# A nanobody against an Acidithiobacillus protein

The target is the large polyvalent protein associated domain-containing protein of Acidithiobacillus, possibly a single domain of it.

Target sequence: MAIMTQEKKATIATELKKFMPKDWKYSLSVRHHSEIVMIIRSAPIDLLEASGHAGDKECRVSRYFRPAELFPKNPELAELFGKIKDALNLGNYDKSDVMTDYFDVGHYVDLRIGKWDKPFQIAA

Starting nanobody, numbered sequentially along the chain: QVQLQESGGGLVQAGSSLRLACAATGSTFGIFSMGWYRQAPGKQRGMVAIIDINGNSDYADSVKGRFTISRDNAKNTVYLQMNSLKPEDTATYYCHALSEDIDSEDHDMIDYWGQGTQVTVSS

Structure prediction before any mutation:
């Protein structure tokens, strides 16, 4: 059974703070007691363009994303998003079996660049 | 809103100990962690020690084994015990709190900073 708590959220938030650039703005919330949601609000880089979503208002990043595939031309962004993925998965596991339609994860992860009604903004 | 008040800085000799304190007041229920950052002239502000609401702590490599962070939940206060001080530890030390903006729709993350306290370690 997937479980996300304020205790786990606090641990994840503290880990993110260790490496997130100071000029990036983001939010972190818990949904349905089972999912951690991170929304990147703004950064000094056009993350939507860099991830191949130029012109979009948002990008929902797959929880199985491979950082180098998301940012194939920017290894620094790929490395950073690898750290973000690791932090969001602190204390997580995945014992799912797709062939039998069996899903068993510690918690779900929802990472977004922007939000459809609050688009990502490039910071000055 | 959170206000942070540091105390305990000063001038000490190398090898000495010093204890910093930081009290948090205001809307403290949203705080996830508190900690200490330091900045020497010409350098970027860097993490020294962090402690979260669950009591888990972490340290910069340069201070591990010498510095200890602790918290007093009754006083909303964190302490940094600094032992075996070196001239390289000379910096302005800033208390930091990581919190969420409970008034935002998605709970934006907020950093709060103290005014800083000077620690000077002479050889």
């Amino acid at each position: 059974m997937a479980i996300m708590t304020q205790e786990k959220k606090a641990t994840i938030a503290t880990e993110l703070k260790k490496f997130m650039p100071k000029d990036w703005k983001y939010s972190l919330s818990v949904r349905h007691h089972s999912e951690i949601v991170m929304i990147i609000r703004s950064a000094p880089i056009d993350l939507l363009e860099a991830s191949g979503h130029a012109g979009d208002k948002e990008c929902r990043v797959s929880r199985y994303f491979r950082p180098a595939e998301l940012f194939p031309k920017n290894p620094e962004l790929a490395e950073l998003f690898g750290k973000i993925k690791d932090a969001l998965n602190l204390g997580n596991y995945d014992k799912s079996d797709v062939m039998t339609d069996y899903f068993d994860v510690g918690h779900y992860v929802d990472l977004r660049i922007g939000k459809w009604d609050k688009p990502f903004q490039i910071a000055a | 809103q959170v206000q942070l008040q540091e105390s305990g800085g000063g001038l000490v000799q190398a090898g000495s100990s010093l204890r910093l304190a930081c009290a948090a007041t205001g809307s403290t229920f949203g705080i996830f962690s508190m900690g200490w950052y330091r900045q020497a002239p010409g350098k970027q502000r860097g993490m020294v020690a962090i402690i979260d609401i669950n009591g888990n702590s972490d340290y910069a490599d340069s201070v591990k084994g010498r510095f200890t962070i602790s918290r007093d939940n009754a006083k909303n206060t964190v302490y940094l015990q600094m032992n075996s001080l070196k001239p390289e530890d000379t910096a302005t030390y800033y208390c930091h709190a990581l919190s969420e903006d409970i008034d935002s729709e998605d709970h934006d993350m907020i950093d709060y900073w103290g005014q800083g306290t000077q620690v000077t370690v002479s050889s």

All structures and effects described here come from modelling, and none has been checked by experiment.

## The target helix and its surroundings

The first variant combines S33L in CDR1 with M109L in CDR3. S33 touches target T14, while M109 lies against target Y26 and L28 and shares a backbone hydrogen bond with Y26. The pair is predicted to weaken binding, so the starting design remains the incumbent. No reliable complex emerges to explain why.

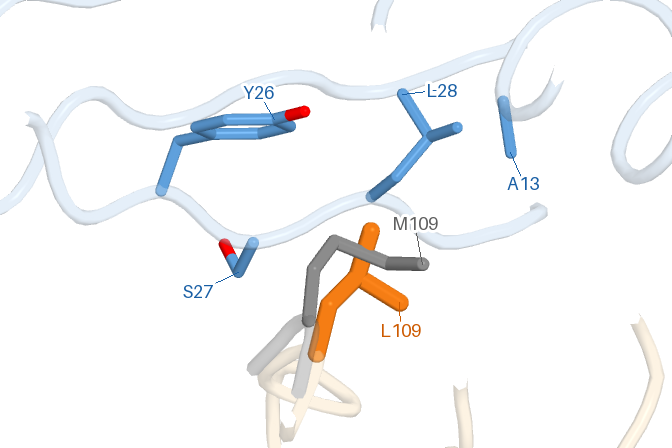
M109L beside target Y26 and L28, with the old side chain gray, the new one orange and target residues blue. The close-ups each come from a single predicted structure, whose polar contacts are dashed; only those that persist from model to model count as bonds in the text.

S33R and L98V alter the serine at target T14 and a CDR3 leucine resting on target A13 and K17. This variant underperforms in silico, and its placement is uncertain. Arginine may be unwelcome near the helix's lysines, though its effect is not isolated.

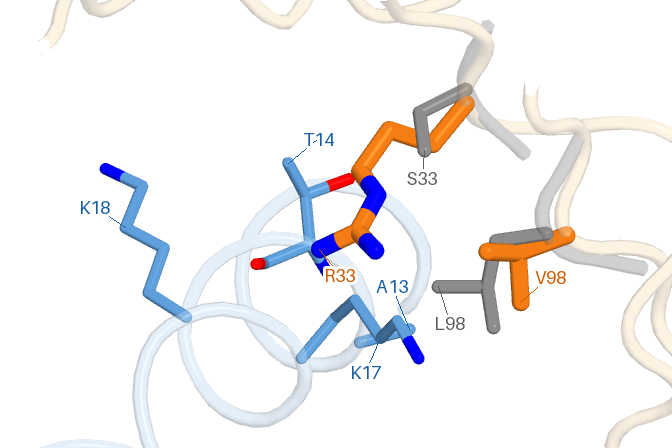
S33R and L98V, overlaid on the earlier pose near target A13, T14 and K17.

Next, S33L, again at target T14, accompanies N54Y in CDR2, where asparagine hydrogen-bonds to the backbone of target E7. The variant scores above the start and becomes the incumbent. L33 meets target A13, Y54 covers target Q6, E7 and A10, and binder N56 now hydrogen-bonds to E7. Although some neighbouring contacts lapse, the larger side chains probably cover the helix better.

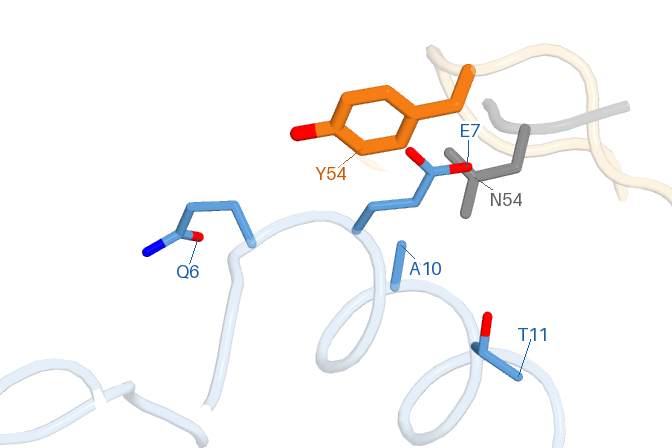
N54Y alongside target Q6, E7 and A10.

D58E and D111E lengthen the acids paired with target K18 and K17, respectively. Predicted binding weakens. Both salt bridges survive and E58 reaches target T14, but binder L33 loses target A13 and binder M47 loses K18. The extra length may disturb nearby packing.

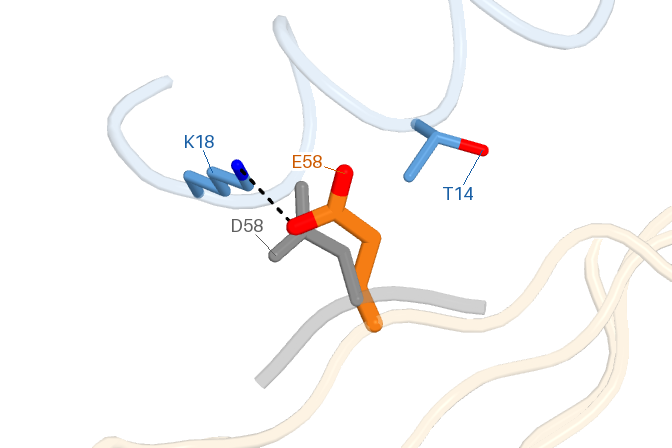
D58E near target T14 and K18.

L33N puts a polar group against target A13, while D108V removes a CDR3 acid paired with target R41 and K118. The result falls far below the incumbent, with no dependable binding geometry. Lost nonpolar contact, lost charge pairing or both could be responsible.

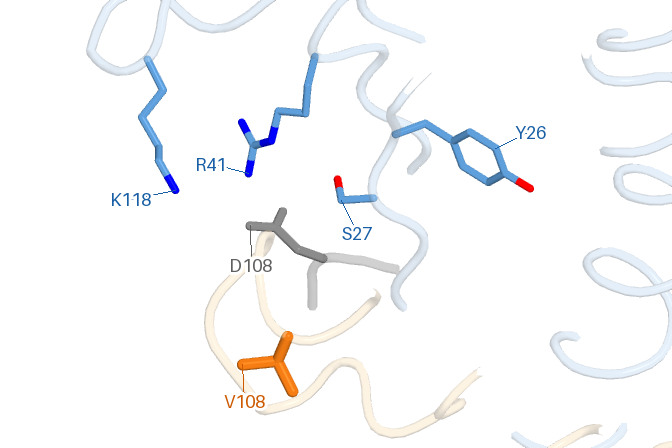
D108V, overlaid on the earlier pose near target R41 and K118.

L33Q and N56R replace the leucine at target A13 and the asparagine bonded to target E7. This variant scores below the incumbent and docks differently. Q33 only grazes target A2, H32 and S34, while R56 touches target M1 and pairs with target D104. The old residues presumably help hold the original orientation.

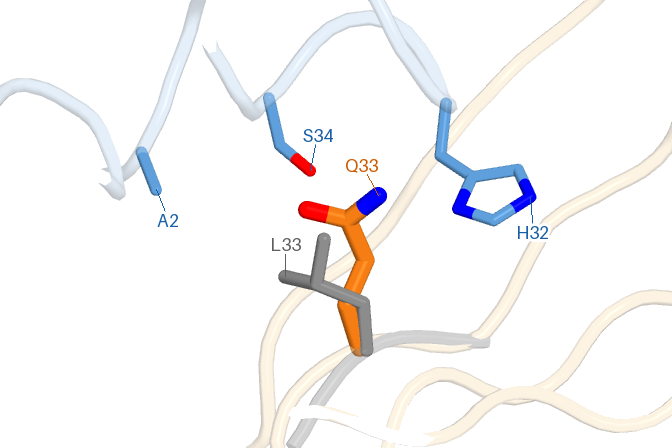
L33Q near target A2, H32 and S34, with the earlier binder superposed.

## CDR3 along the target strand

H107G and M109L change residues whose backbones hydrogen-bond to target L28 and Y26, respectively. H107 also touches target S29, and M109 lies along target Y26, S27 and L28. The pair is predicted to strengthen binding greatly and forms the new incumbent.

Both backbone bonds persist and L109 still meets Y26 and L28, although binder E105 loses its salt bridge to target K115. Glycine may ease the loop's fit against the strand, with leucine anchoring it, but the contacts alone do not explain the gain. M109L also appeared in the first variant, so a replacement cannot be judged from one pairing.

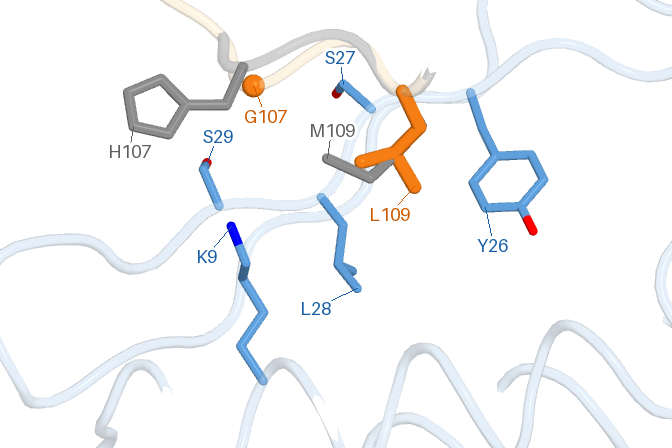
H107G and M109L along target Y26, S27, L28 and S29.

Y54K and L98K place lysines where tyrosine covers target Q6, E7 and A10 and leucine touches target K17. The variant underperforms badly in silico and cannot be placed with confidence. Likely costs are the lost ring and a positive charge beside K17.

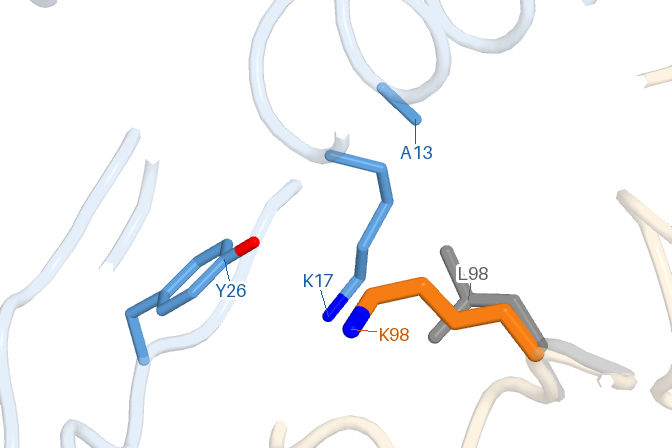
L98K, overlaid on the earlier pose near target A13, K17 and Y26.

G107S adds a side chain at the backbone link to target L28, and D111E extends the acid facing target K17. Together they score far below the incumbent. E111 keeps its salt bridge, while S107 touches target S29 but loses the L28 bond. That loss is a plausible cause, though histidine kept the bond, so size alone cannot explain it.

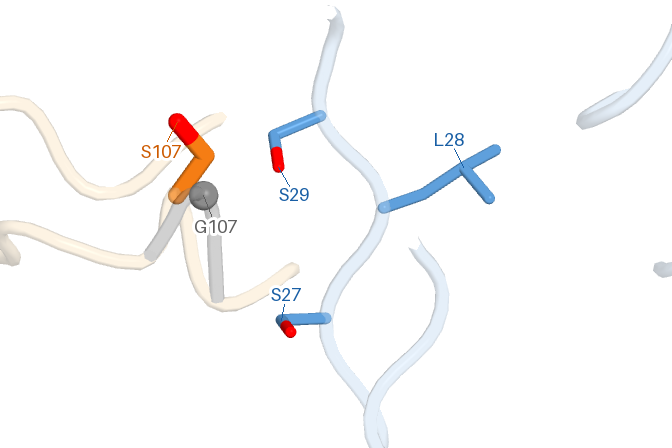
G107S beside target S27, L28 and S29.

S104Y changes a serine with no lasting target contact, and L109F changes the leucine against target Y26 and L28. A large drop in binding is predicted. With the arrangement unresolved, crowding by either ring is only a guess.

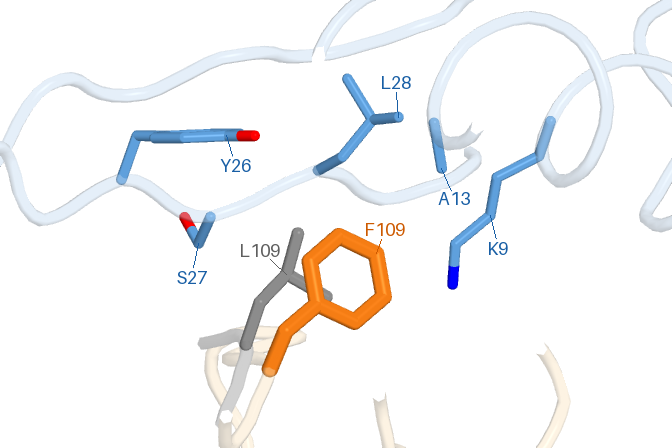
L109F near target A13, Y26 and L28.

F32Q replaces a CDR1 ring lying on target A10 and A13, while L109Y introduces one at target Y26 and L28. This variant ranks well beneath the incumbent, by a wide margin. Y109 retains the strand contacts, but Q32 makes no stable contact and binder N56 loses its bond to target E7. A loosened hold on the helix may contribute.

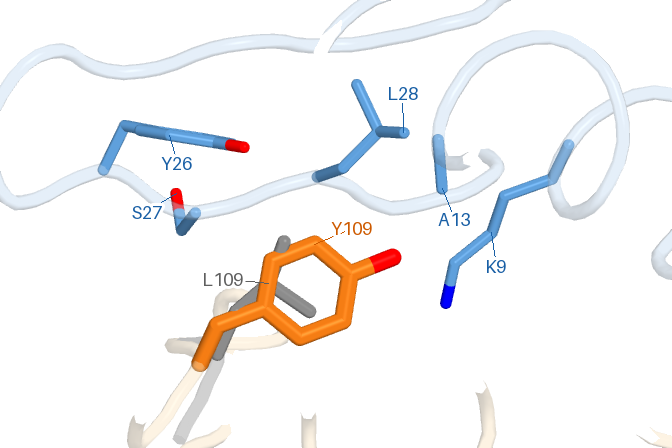
L109Y among target K9, A13, Y26 and L28.

L33P and D108S again change the contact with target A13 and the acid between target R41 and K118. Predicted binding is much weaker, and no trustworthy pose results. Proline could distort CDR1, and serine cannot form salt bridges.

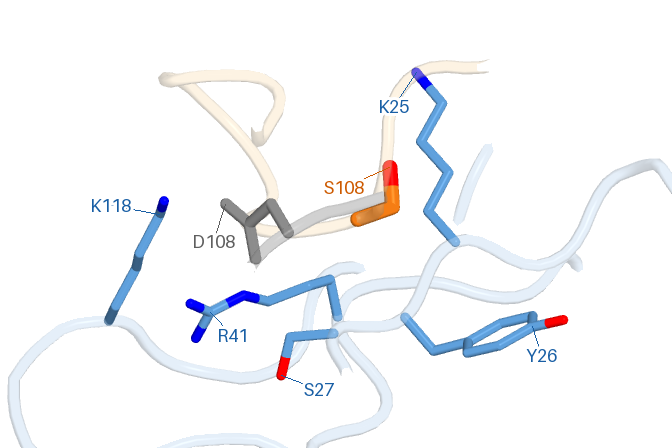
D108S, overlaid on the earlier pose near target R41 and K118.

## Contacts around target A10, A13 and K17

F32I and L98V shrink the nonpolar side chains at target A10 and A13 and at target K17, respectively. The variant outperforms the incumbent in silico and succeeds it. I32 merely brushes A13, and V98 keeps K17. Binder framework residue Y37 gains a hydrogen bond to the K17 backbone, and binder D106 settles against target K115. Less bulk may allow closer seating, even though binder R45 approaches the like-charged target K22.

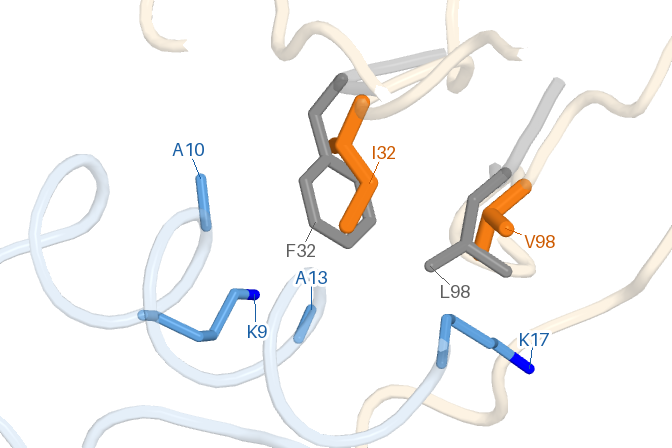
F32I and L98V near target A10, A13 and K17.

H96W enlarges a ring touching target K17, and D108L removes the acid paired with target R41. Predicted binding is essentially unchanged, so the incumbent stays. W96 retains K17, and L108 meets target Y26. Binder D106 loses its salt bridge to target K115 but hydrogen-bonds to target S27. Gains and losses may cancel, suggesting that the charge at 108 is dispensable in this setting.

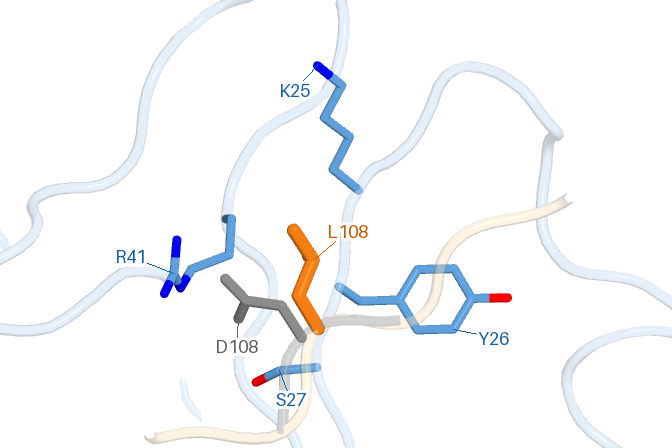
D108L near target Y26, S27 and R41.

I32V trims the residue skimming target A13, while Y54N restores asparagine opposite target Q6, E7 and A10. The pair scores far below the incumbent, and its position on the target is doubtful. Losing tyrosine's broad contact is a likely factor, though the valine may also matter.

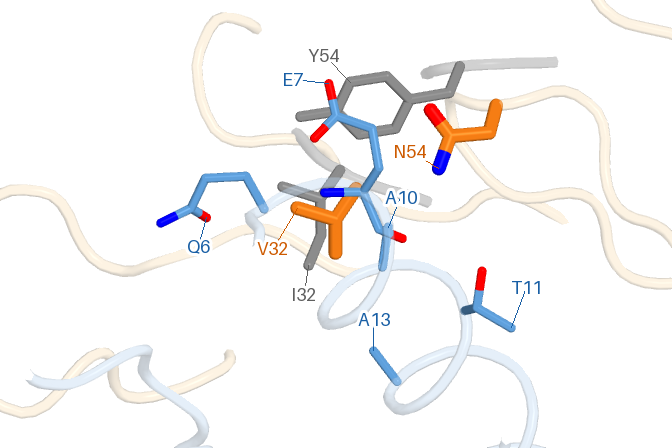
Y54N and I32V near target Q6, E7, A10 and A13.

## What this target wants from a binder

The best design carries F32I, S33L, N54Y, L98V, H107G and M109L. It scores far above the start, with a confidently modelled interface.

Final sequence: QVQLQESGGGLVQAGSSLRLACAATGSTFGIILMGWYRQAPGKQRGMVAIIDIYGNSDYADSVKGRFTISRDNAKNTVYLQMNSLKPEDTATYYCHAVSEDIDSEDGDLIDYWGQGTQVTVSS

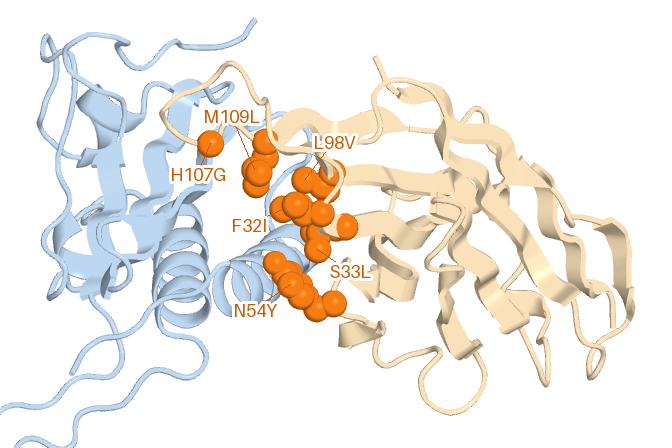
The whole final complex, with the target pale blue, the binder pale orange and side chains differing from the start as orange spheres.

Along the target helix, the predictions favor nonpolar cover: binder Y54 over Q6, E7 and A10, binder L33 at A13 and T14, and compact aliphatic residues at binder 32 and 98. Along the target strand, they favor backbone hydrogen bonds from binder G107 and L109 to L28 and Y26.

Acids suit the surrounding positive charges. Binder D58, E100 and D111 pair with target K18, K9 and K17, respectively, and binder D106 pairs with target R41 and K115. Binder D108 also meets R41 but appears more negotiable.

The predictions disfavor variants with polar residues or proline at binder 33, polar residues at 32, lysine at 54 and 98, rings at 109, serine at 107, or longer acids at 58 and 111. Because every replacement came with a partner, these preferences are inferred from combinations.